# Changing a minibinder against a Phocaeicola GIY-YIG domain-containing protein

The target is a GIY-YIG domain-containing protein from Phocaeicola, or possibly one domain of it.

Target sequence: MDELKFIRQGYFTFEIEDSLSEKTKAIPNGYGVYRIYANSIEGELLYIGKGGTVHTNGSFDKQPLKERLKNKQENMRREKFFIKKMNEDKQLKALYIEWFIIDEKLFLPAYYEAALIQDYYSKHSKLPKWNKKY

Starting binder sequence: MTDEERDREALREARAALRAFLHANGLEEMLDPKEGVKEIEIPGPVARELDRLKDEVRRRLERLRRRQ

Backbone model:
Amino acid sequence: MDELKFIRQGYFTFEIEDSLSEKTKAIPNGYGVYRIYANSIEGELLYIGKGGTVHTNGSFDKQPLKERLKNKQENMRREKFFIKKMNEDKQLKALYIEWFIIDEKLFLPAYYEAALIQDYYSKHSKLPKWNKKY
Amino acid sequence: MTDEERDREALREARAALRAFLHANGLEEMLDPKEGVKEIEIPGPVARELDRLKDEVRRRLERLRRRQ
Repeated sequence: MDELKFIRQGYFTFEIEDSLSEKTKAIPNGYGVYRIYANSIEGELLYIGKGGTVHTNGSFDKQPLKERLKNKQENMRREKFFIKKMNEDKQLKALYIEWFIIDEKLFLPAYYEAALIQDYYSKHSKLPKWNKKY
Repeated sequence: MTDEERDREALREARAALRAFLHANGLEEMLDPKEGVKEIEIPGPVARELDRLKDEVRRRLERLRRRQ
């Protein structure tokens, strides 16, 4: 995973009492990828995801990365999913989430997501714990 | 030294290297974000090295988990 380039990037921590809606407000509008770690930047990588779907005519859907982060995972709102996971695991006290905006004129979010997934798979021979399939 | 002790030492060393790198580059807040979302600009070479250091921590965590 050598030359993935991002035009903007950042991070935040999510804890049980946080609002995911409030935490994601400051993320720029745009498309890209995100990674979720257990507790801190030093923790286990739990999930790799993307925001942005391209239609046949080349246009992007109307749901930027910040909105995709709040969307459903495993048939529930993502905030609810996060809280469920933290309640199930006493050692999981927070999530460290990093986000990356790509140059949508040059690259698809799915290309970047696949590159990140491939890199993880090459190193671990499996997917991140919360990526149930890919 | 046992294999488990060796693996725990390797994990400690990987974490120390990551922390030292963050401090050297003025990025130590990433270890304990205080509030809200932080947008940052990280030069390409620094970002690549940061990713390598994070990967090493993950590698050492996985080895330790496999022993349990």

All structures and binding effects described here are predicted by computer, and none is measured in a laboratory.

## K38->P

The change K38->P is disfavored by the calculation, so the starting design remains the running best. K38 sits in the binder's strand, where it forms a backbone hydrogen bond with target Y11 and rests against that residue. Proline keeps both contacts, so they do not explain the loss. Its ring restricts the backbone and may suit a strand poorly.

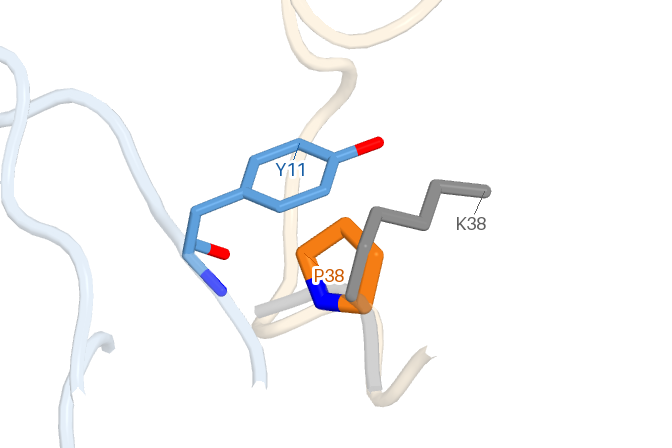
K38->P beside target Y11, with the old side chain in gray, the new one in orange and the target in blue. The close-ups each come from a single predicted structure, whose polar contacts are dashed; the text goes by what most predictions agree on, which may be fewer bonds.

## L50->K + D51->E + E62->D

Together, L50->K + D51->E + E62->D in helix 3 come out behind in the prediction. Binder L50 only grazes target I41, and its replacement brings a positive charge near target R35. Binder E51 keeps the salt bridge to R35 but approaches the negative target E98. Binder D62 still pairs with target K126 and adds contact with target H124, while binder R58 leaves target L45. Repulsion may contribute, but no single change can be blamed.

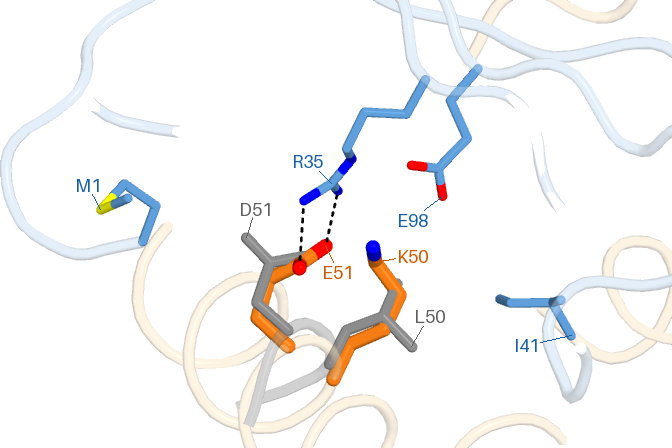
D51->E and L50->K with target M1, R35, I41 and E98.

## E39->D

The calculation disfavors E39->D. At this binder strand position, either acid forms a salt bridge with target R8 and touches target W99, but the shorter aspartate no longer packs against R8. Glutamate's extra methylene group probably supplies useful reach, even though the charge is the same.

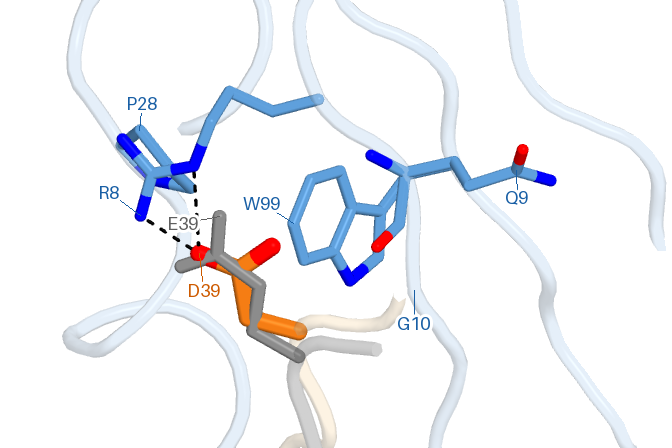
E39->D with target R8, Q9, G10, P28 and W99.

## K54->V + E62->D + R65->Y

The helix 3 variant K54->V + E62->D + R65->Y comes out behind in the prediction. Binder K54 hydrogen-bonds to target Y37 and pairs with target E98, whereas valine offers only packing against target Y37 and I41. Binder Y65 touches target E44 without arginine's salt bridge, and binder D62 keeps the bridge to target K126. The lost polar links may outweigh the new packing.

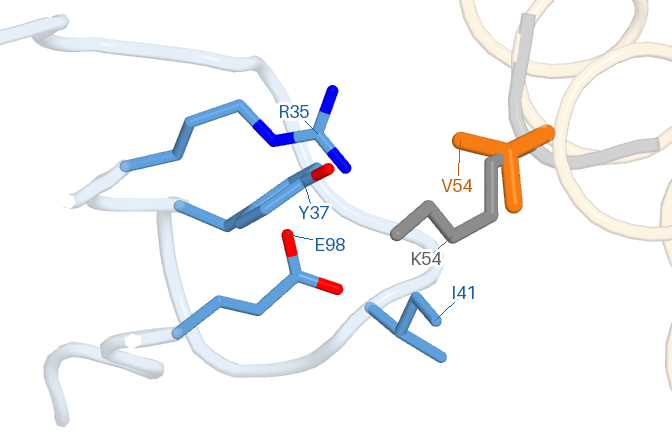
K54->V with target R35, Y37, I41 and E98.

## E29->D + K38->P + K54->L

E29->D + K38->P + K54->L is strongly disfavored by the calculation. In the running best, binder E29 in helix 2 brushes target Y11, binder K38 pairs with the Y11 backbone, and binder K54 bonds to target Y37 and E98. The variant has no reliably predicted placement, so its contacts cannot be read. Leucine cannot make lysine's polar links, which may compound the cost already seen for proline.

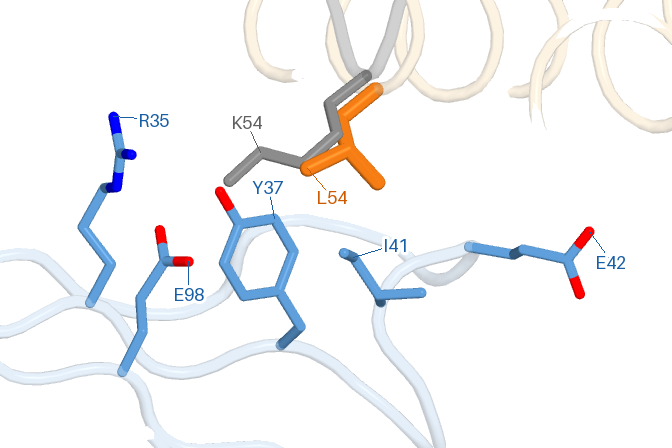
K54->L with target R35, Y37, I41, E42 and E98, the variant superimposed on the earlier design's pose.

## I40->N + R48->K

With I40->N + R48->K, the design falls behind in the prediction. Binder I40, in the strand, hydrogen-bonds to target Q9 through the backbone and lies against target Q9 and Y11. Asparagine keeps that bond and the Y11 contact, but both it and binder I42 lose their packing on Q9. In helix 3, binder K48 gains a salt bridge to target D2, which apparently does not compensate.

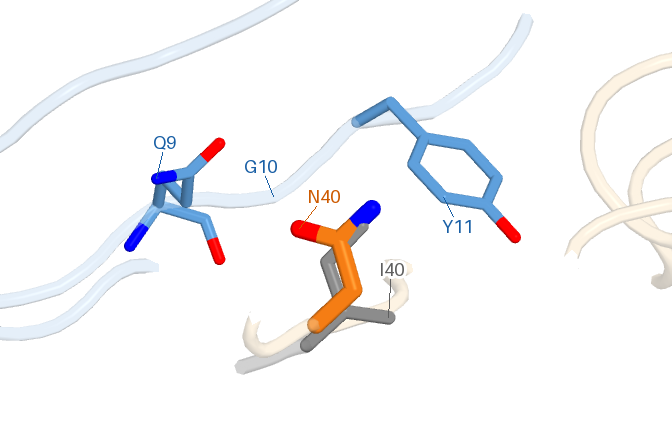
I40->N with target Q9, G10 and Y11.

## L50->K + R58->Q

L50->K + R58->Q is favored by the calculation, and both changes enter the running best. Binder R58 touches target L45 but sits near the like-charged target K123. Neutral glutamine avoids that repulsion, hydrogen-bonds to the backbone of target G43 and L45, and nestles against E44 and L45 in the same loop. Binder K50 gains a salt bridge with target E98 despite the nearby target R35. Either helix 3 change, or both, could account for the gain.

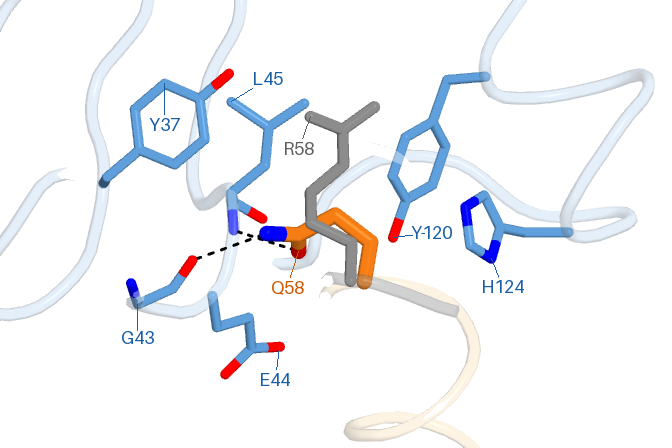
R58->Q with target Y37, G43, E44, L45, Y120 and H124.

## R15->K

R15->K comes out about level in the prediction and is not carried forward. From helix 1, binder R15 leans on target E42 and hydrogen-bonds to its backbone. Lysine keeps only the packing, which suggests that this hydrogen bond adds little.

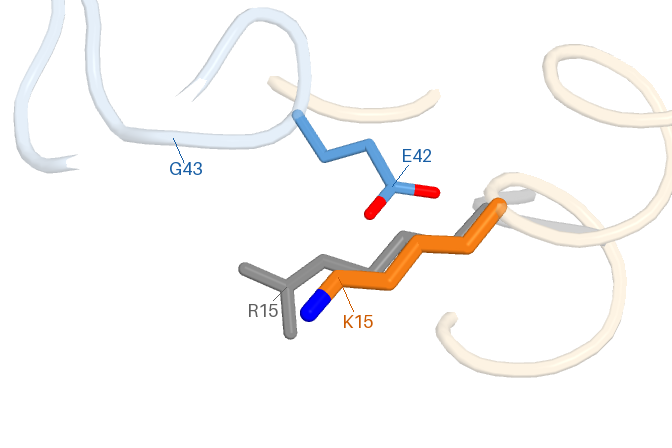
R15->K with target E42 and G43.

## M30->P + D51->E + Q58->R

The prediction puts M30->P + D51->E + Q58->R far behind. In the running best, binder M30 in helix 2 lies against target Y11 and I41, binder D51 pairs with target R35, and binder Q58 bonds to the target loop's backbone. No trustworthy arrangement emerges for the variant. Proline may distort helix 2 and arginine may undo the fit at the loop, but their effects cannot be separated.

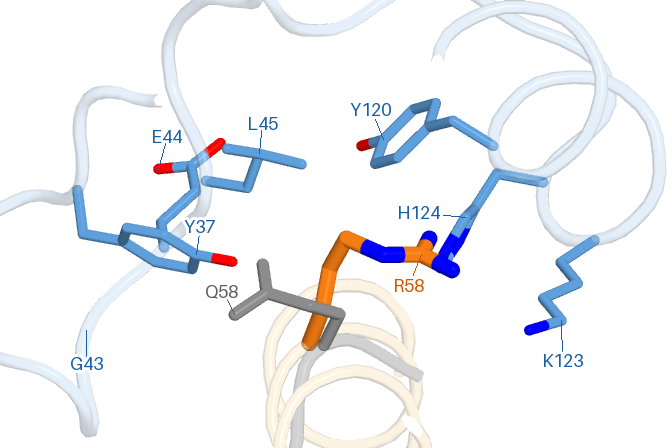
Q58->R with target Y37, G43, E44, L45, Y120, K123 and H124, the variant overlaid on the earlier design's pose.

## Q58->M

On its own, Q58->M is disfavored by the calculation. Methionine touches target E44, Y120 and H124 but loses glutamine's hydrogen bonds to target G43 and L45. Binder R15, L61 and E62 also give up contacts. The two side chains are similar in size, so glutamine's advantage probably lies in its amide, which can satisfy exposed backbone groups in a loop.

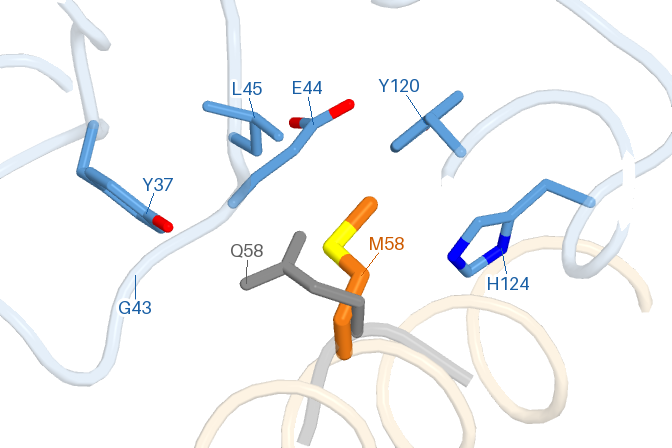
Q58->M with target Y37, G43, E44, L45, Y120 and H124.

## R19->N + M30->Q + I40->T

R19->N + M30->Q + I40->T comes out far behind in the prediction. In helix 1, binder R19 forms a salt bridge with target E42, which the shorter, neutral asparagine hardly reaches. Binder Q30 still meets target Y11 and I41, and binder T40 keeps its backbone bond to target Q9 but loses the packing there. The missing charge pair and the more polar groups on a largely nonpolar patch may both matter.

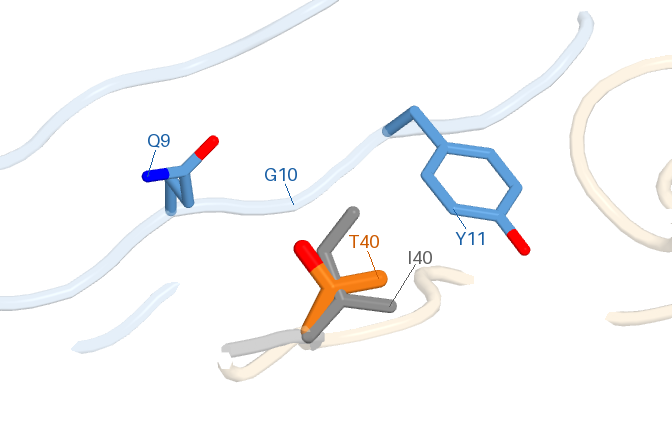
I40->T with target Q9, G10 and Y11.

## D51->E

The calculation favors D51->E, which joins the running best. Both acids reach from helix 3 to form a salt bridge with target R35. Glutamate also approaches the like-charged target E98, and binder E62 loses its packing on target K126, so the contacts do not explain the gain. The longer side chain may allow better bridge geometry. Both earlier variants containing this change fall behind, showing how a combination can conceal a useful member.

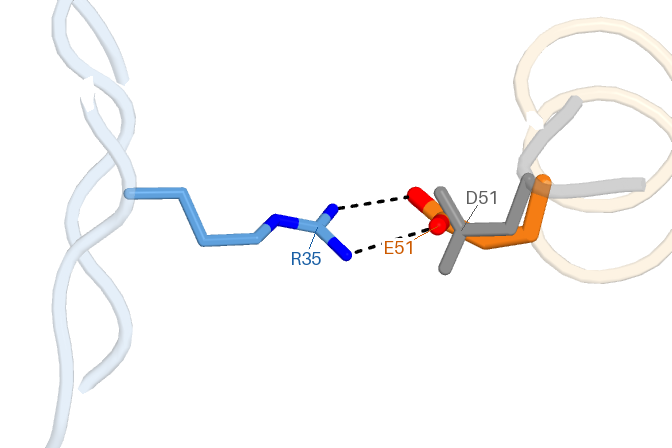
D51->E with target R35.

## P33->G

P33->G leaves the prediction essentially unchanged, and the running best keeps proline. In a binder loop, P33 rests on target Y11 and Y96. Glycine trades this for hydrogen bonding to target T13, while the backbones of binder E29 and M30 gain bonds to target Y11 and Y96, respectively. Binder L31 loses contact with target E42. The new bonds seem roughly to balance the lost packing.

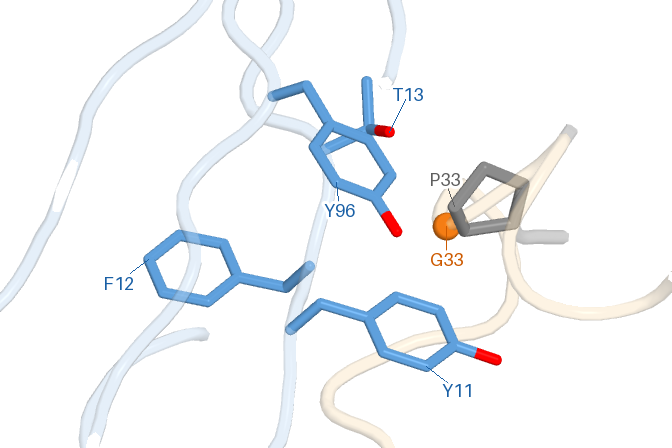
P33->G with target Y11, F12, T13 and Y96.

## P33->R + E51->A + R65->F

The calculation heavily disfavors P33->R + E51->A + R65->F. Binder R33 gives up proline's seat on the target tyrosines and only skims target T13 and nearby residues. Binder A51 cannot pair with target R35, and binder F65 touches target E44 without a salt bridge. Binder Q58 also exchanges its bond to target G43 for one to target Y120. The cost may be spread across these sites.

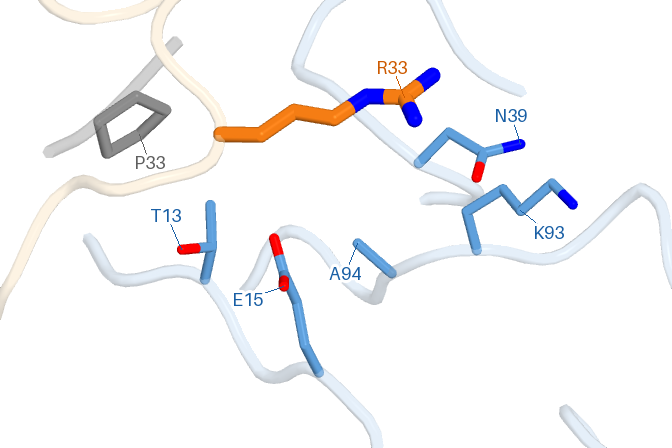
P33->R with target T13, E15, N39, K93 and A94, the old binder superimposed on the new pose.

## E29->G + K38->P

E29->G + K38->P comes out behind in the prediction. Binder position 29 has only glancing contact with target Y11 before and after. This time binder P38 loses both the backbone bond and the packing with Y11 and meets target A26 instead, while binder V37 parts from target I27. This again suggests that proline suits the strand poorly, although glycine may also loosen helix 2.

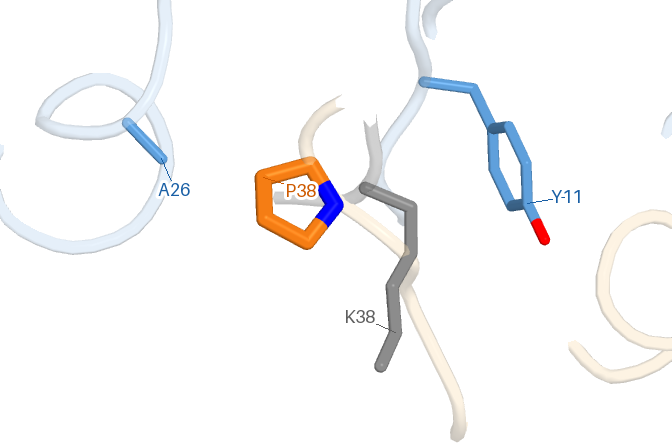
K38->P with target Y11 and A26.

## R15->W + L22->N

The helix 1 pair R15->W + L22->N is strongly disfavored by the calculation. Binder R15 ordinarily contacts target E42, and binder L22 covers target I41. The variant cannot be placed with confidence, so any explanation is tentative. Tryptophan may crowd the target loop, and asparagine is a poor chemical match for isoleucine.

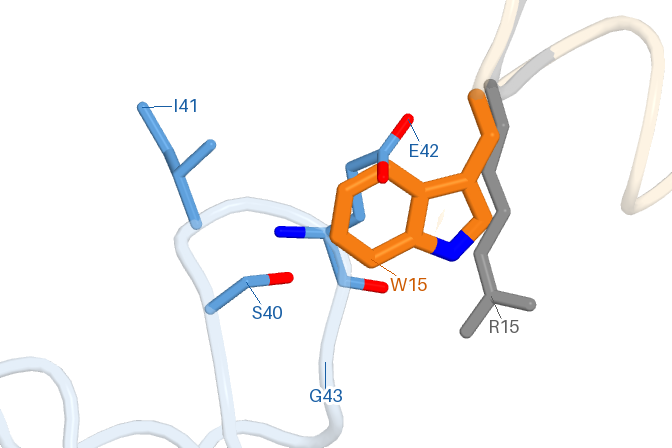
R15->W with target S40, I41, E42 and G43, the variant overlaid on the earlier design's pose.

## K54->M + E62->D + R65->Q

K54->M + E62->D + R65->Q comes out ahead in the prediction and becomes the running best. Binder M54 keeps the packing on target Y37 and I41 and removes a positive charge near target R35. Lysine's polar links go, but binder K50 takes up a salt bridge with target E98. Binder D62 retains the bridge to target K126 and adds contact with target H124, while binder Q65 replaces a salt bridge to target E44 with a hydrogen bond.

The similar, disfavored variant containing K54->V lacks K50 as a substitute partner for E98. That may explain the contrast, but the variants differ in other ways too.

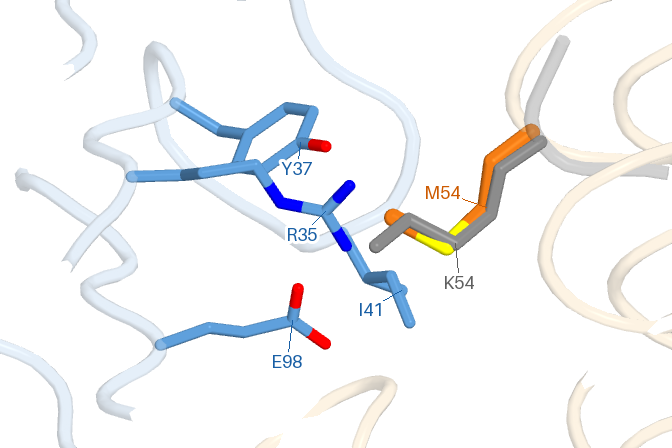
K54->M with target R35, Y37, I41 and E98.

## Q58->K + L61->A

Q58->K + L61->A lands far behind in the prediction. Binder K58 loses glutamine's bonds to the target backbone and scarcely reaches target E44 and L45. One helical turn away, binder A61 loses leucine's contact with E44. Binder R15 and L18 also release target E42, suggesting that the fit around this whole loop loosens.

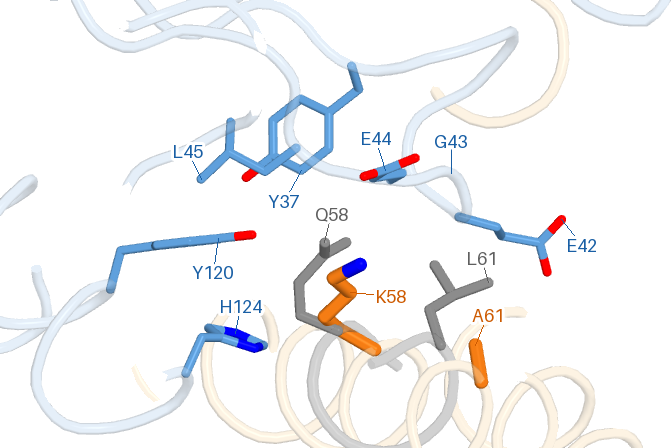
Q58->K and L61->A with target Y37, E42, G43, E44, L45, Y120 and H124.

## The resulting design

The overall best carries L50->K + D51->E + K54->M + R58->Q + E62->D + R65->Q, all in helix 3. It comes out far ahead of the start in the prediction, with a confidently modelled interface. It includes L50->K + D51->E + E62->D, a set that is disfavored on the starting design, so the value of a change may depend on its neighbors.

Final binder sequence: MTDEERDREALREARAALRAFLHANGLEEMLDPKEGVKEIEIPGPVAREKERLMDEVQRRLDRLQRRQ

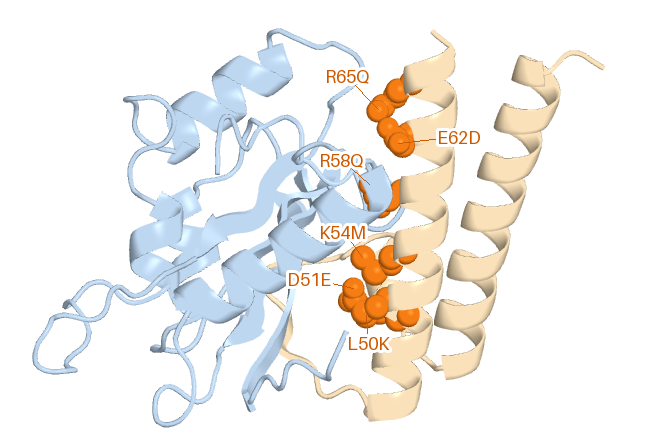
The whole final complex, with the target in pale blue, the binder in pale orange and side chains that differ from the start as orange spheres.

## What this target wants from a binder

The predictions favor a binder that surrounds the target loop from I41 to L45. Glutamine is the preferred residue among those tried at binder position 58, where it bonds to the loop's backbone. Nonpolar binder L18, L22, M30 and M54 cover target I41, binder R19 pairs with target E42, and binder L61 and Q65 meet target E44. The separate contributions of these supporting residues remain untested.

Along the target strand at Q9 and Y11, the calculation favors backbone pairing through binder positions 38 and 40, with nonpolar isoleucine retained at 40. Glutamate is preferred to aspartate at binder positions 39 and 51, opposite target R8 and R35. Binder K50, D55 and D62 supply complementary charges for target E98, K123 and K126. There is some freedom at binder position 15, which tolerates lysine, and at 33, which tolerates glycine.

The predictions argue against proline at binder position 38 and against giving up the amide at 58. With less certainty, because the evidence comes from combined changes, they also disfavor polar replacements at binder positions 22, 30 and 40, proline in helix 2, and shortening binder R19, E51 or L61 until it no longer reaches its partner.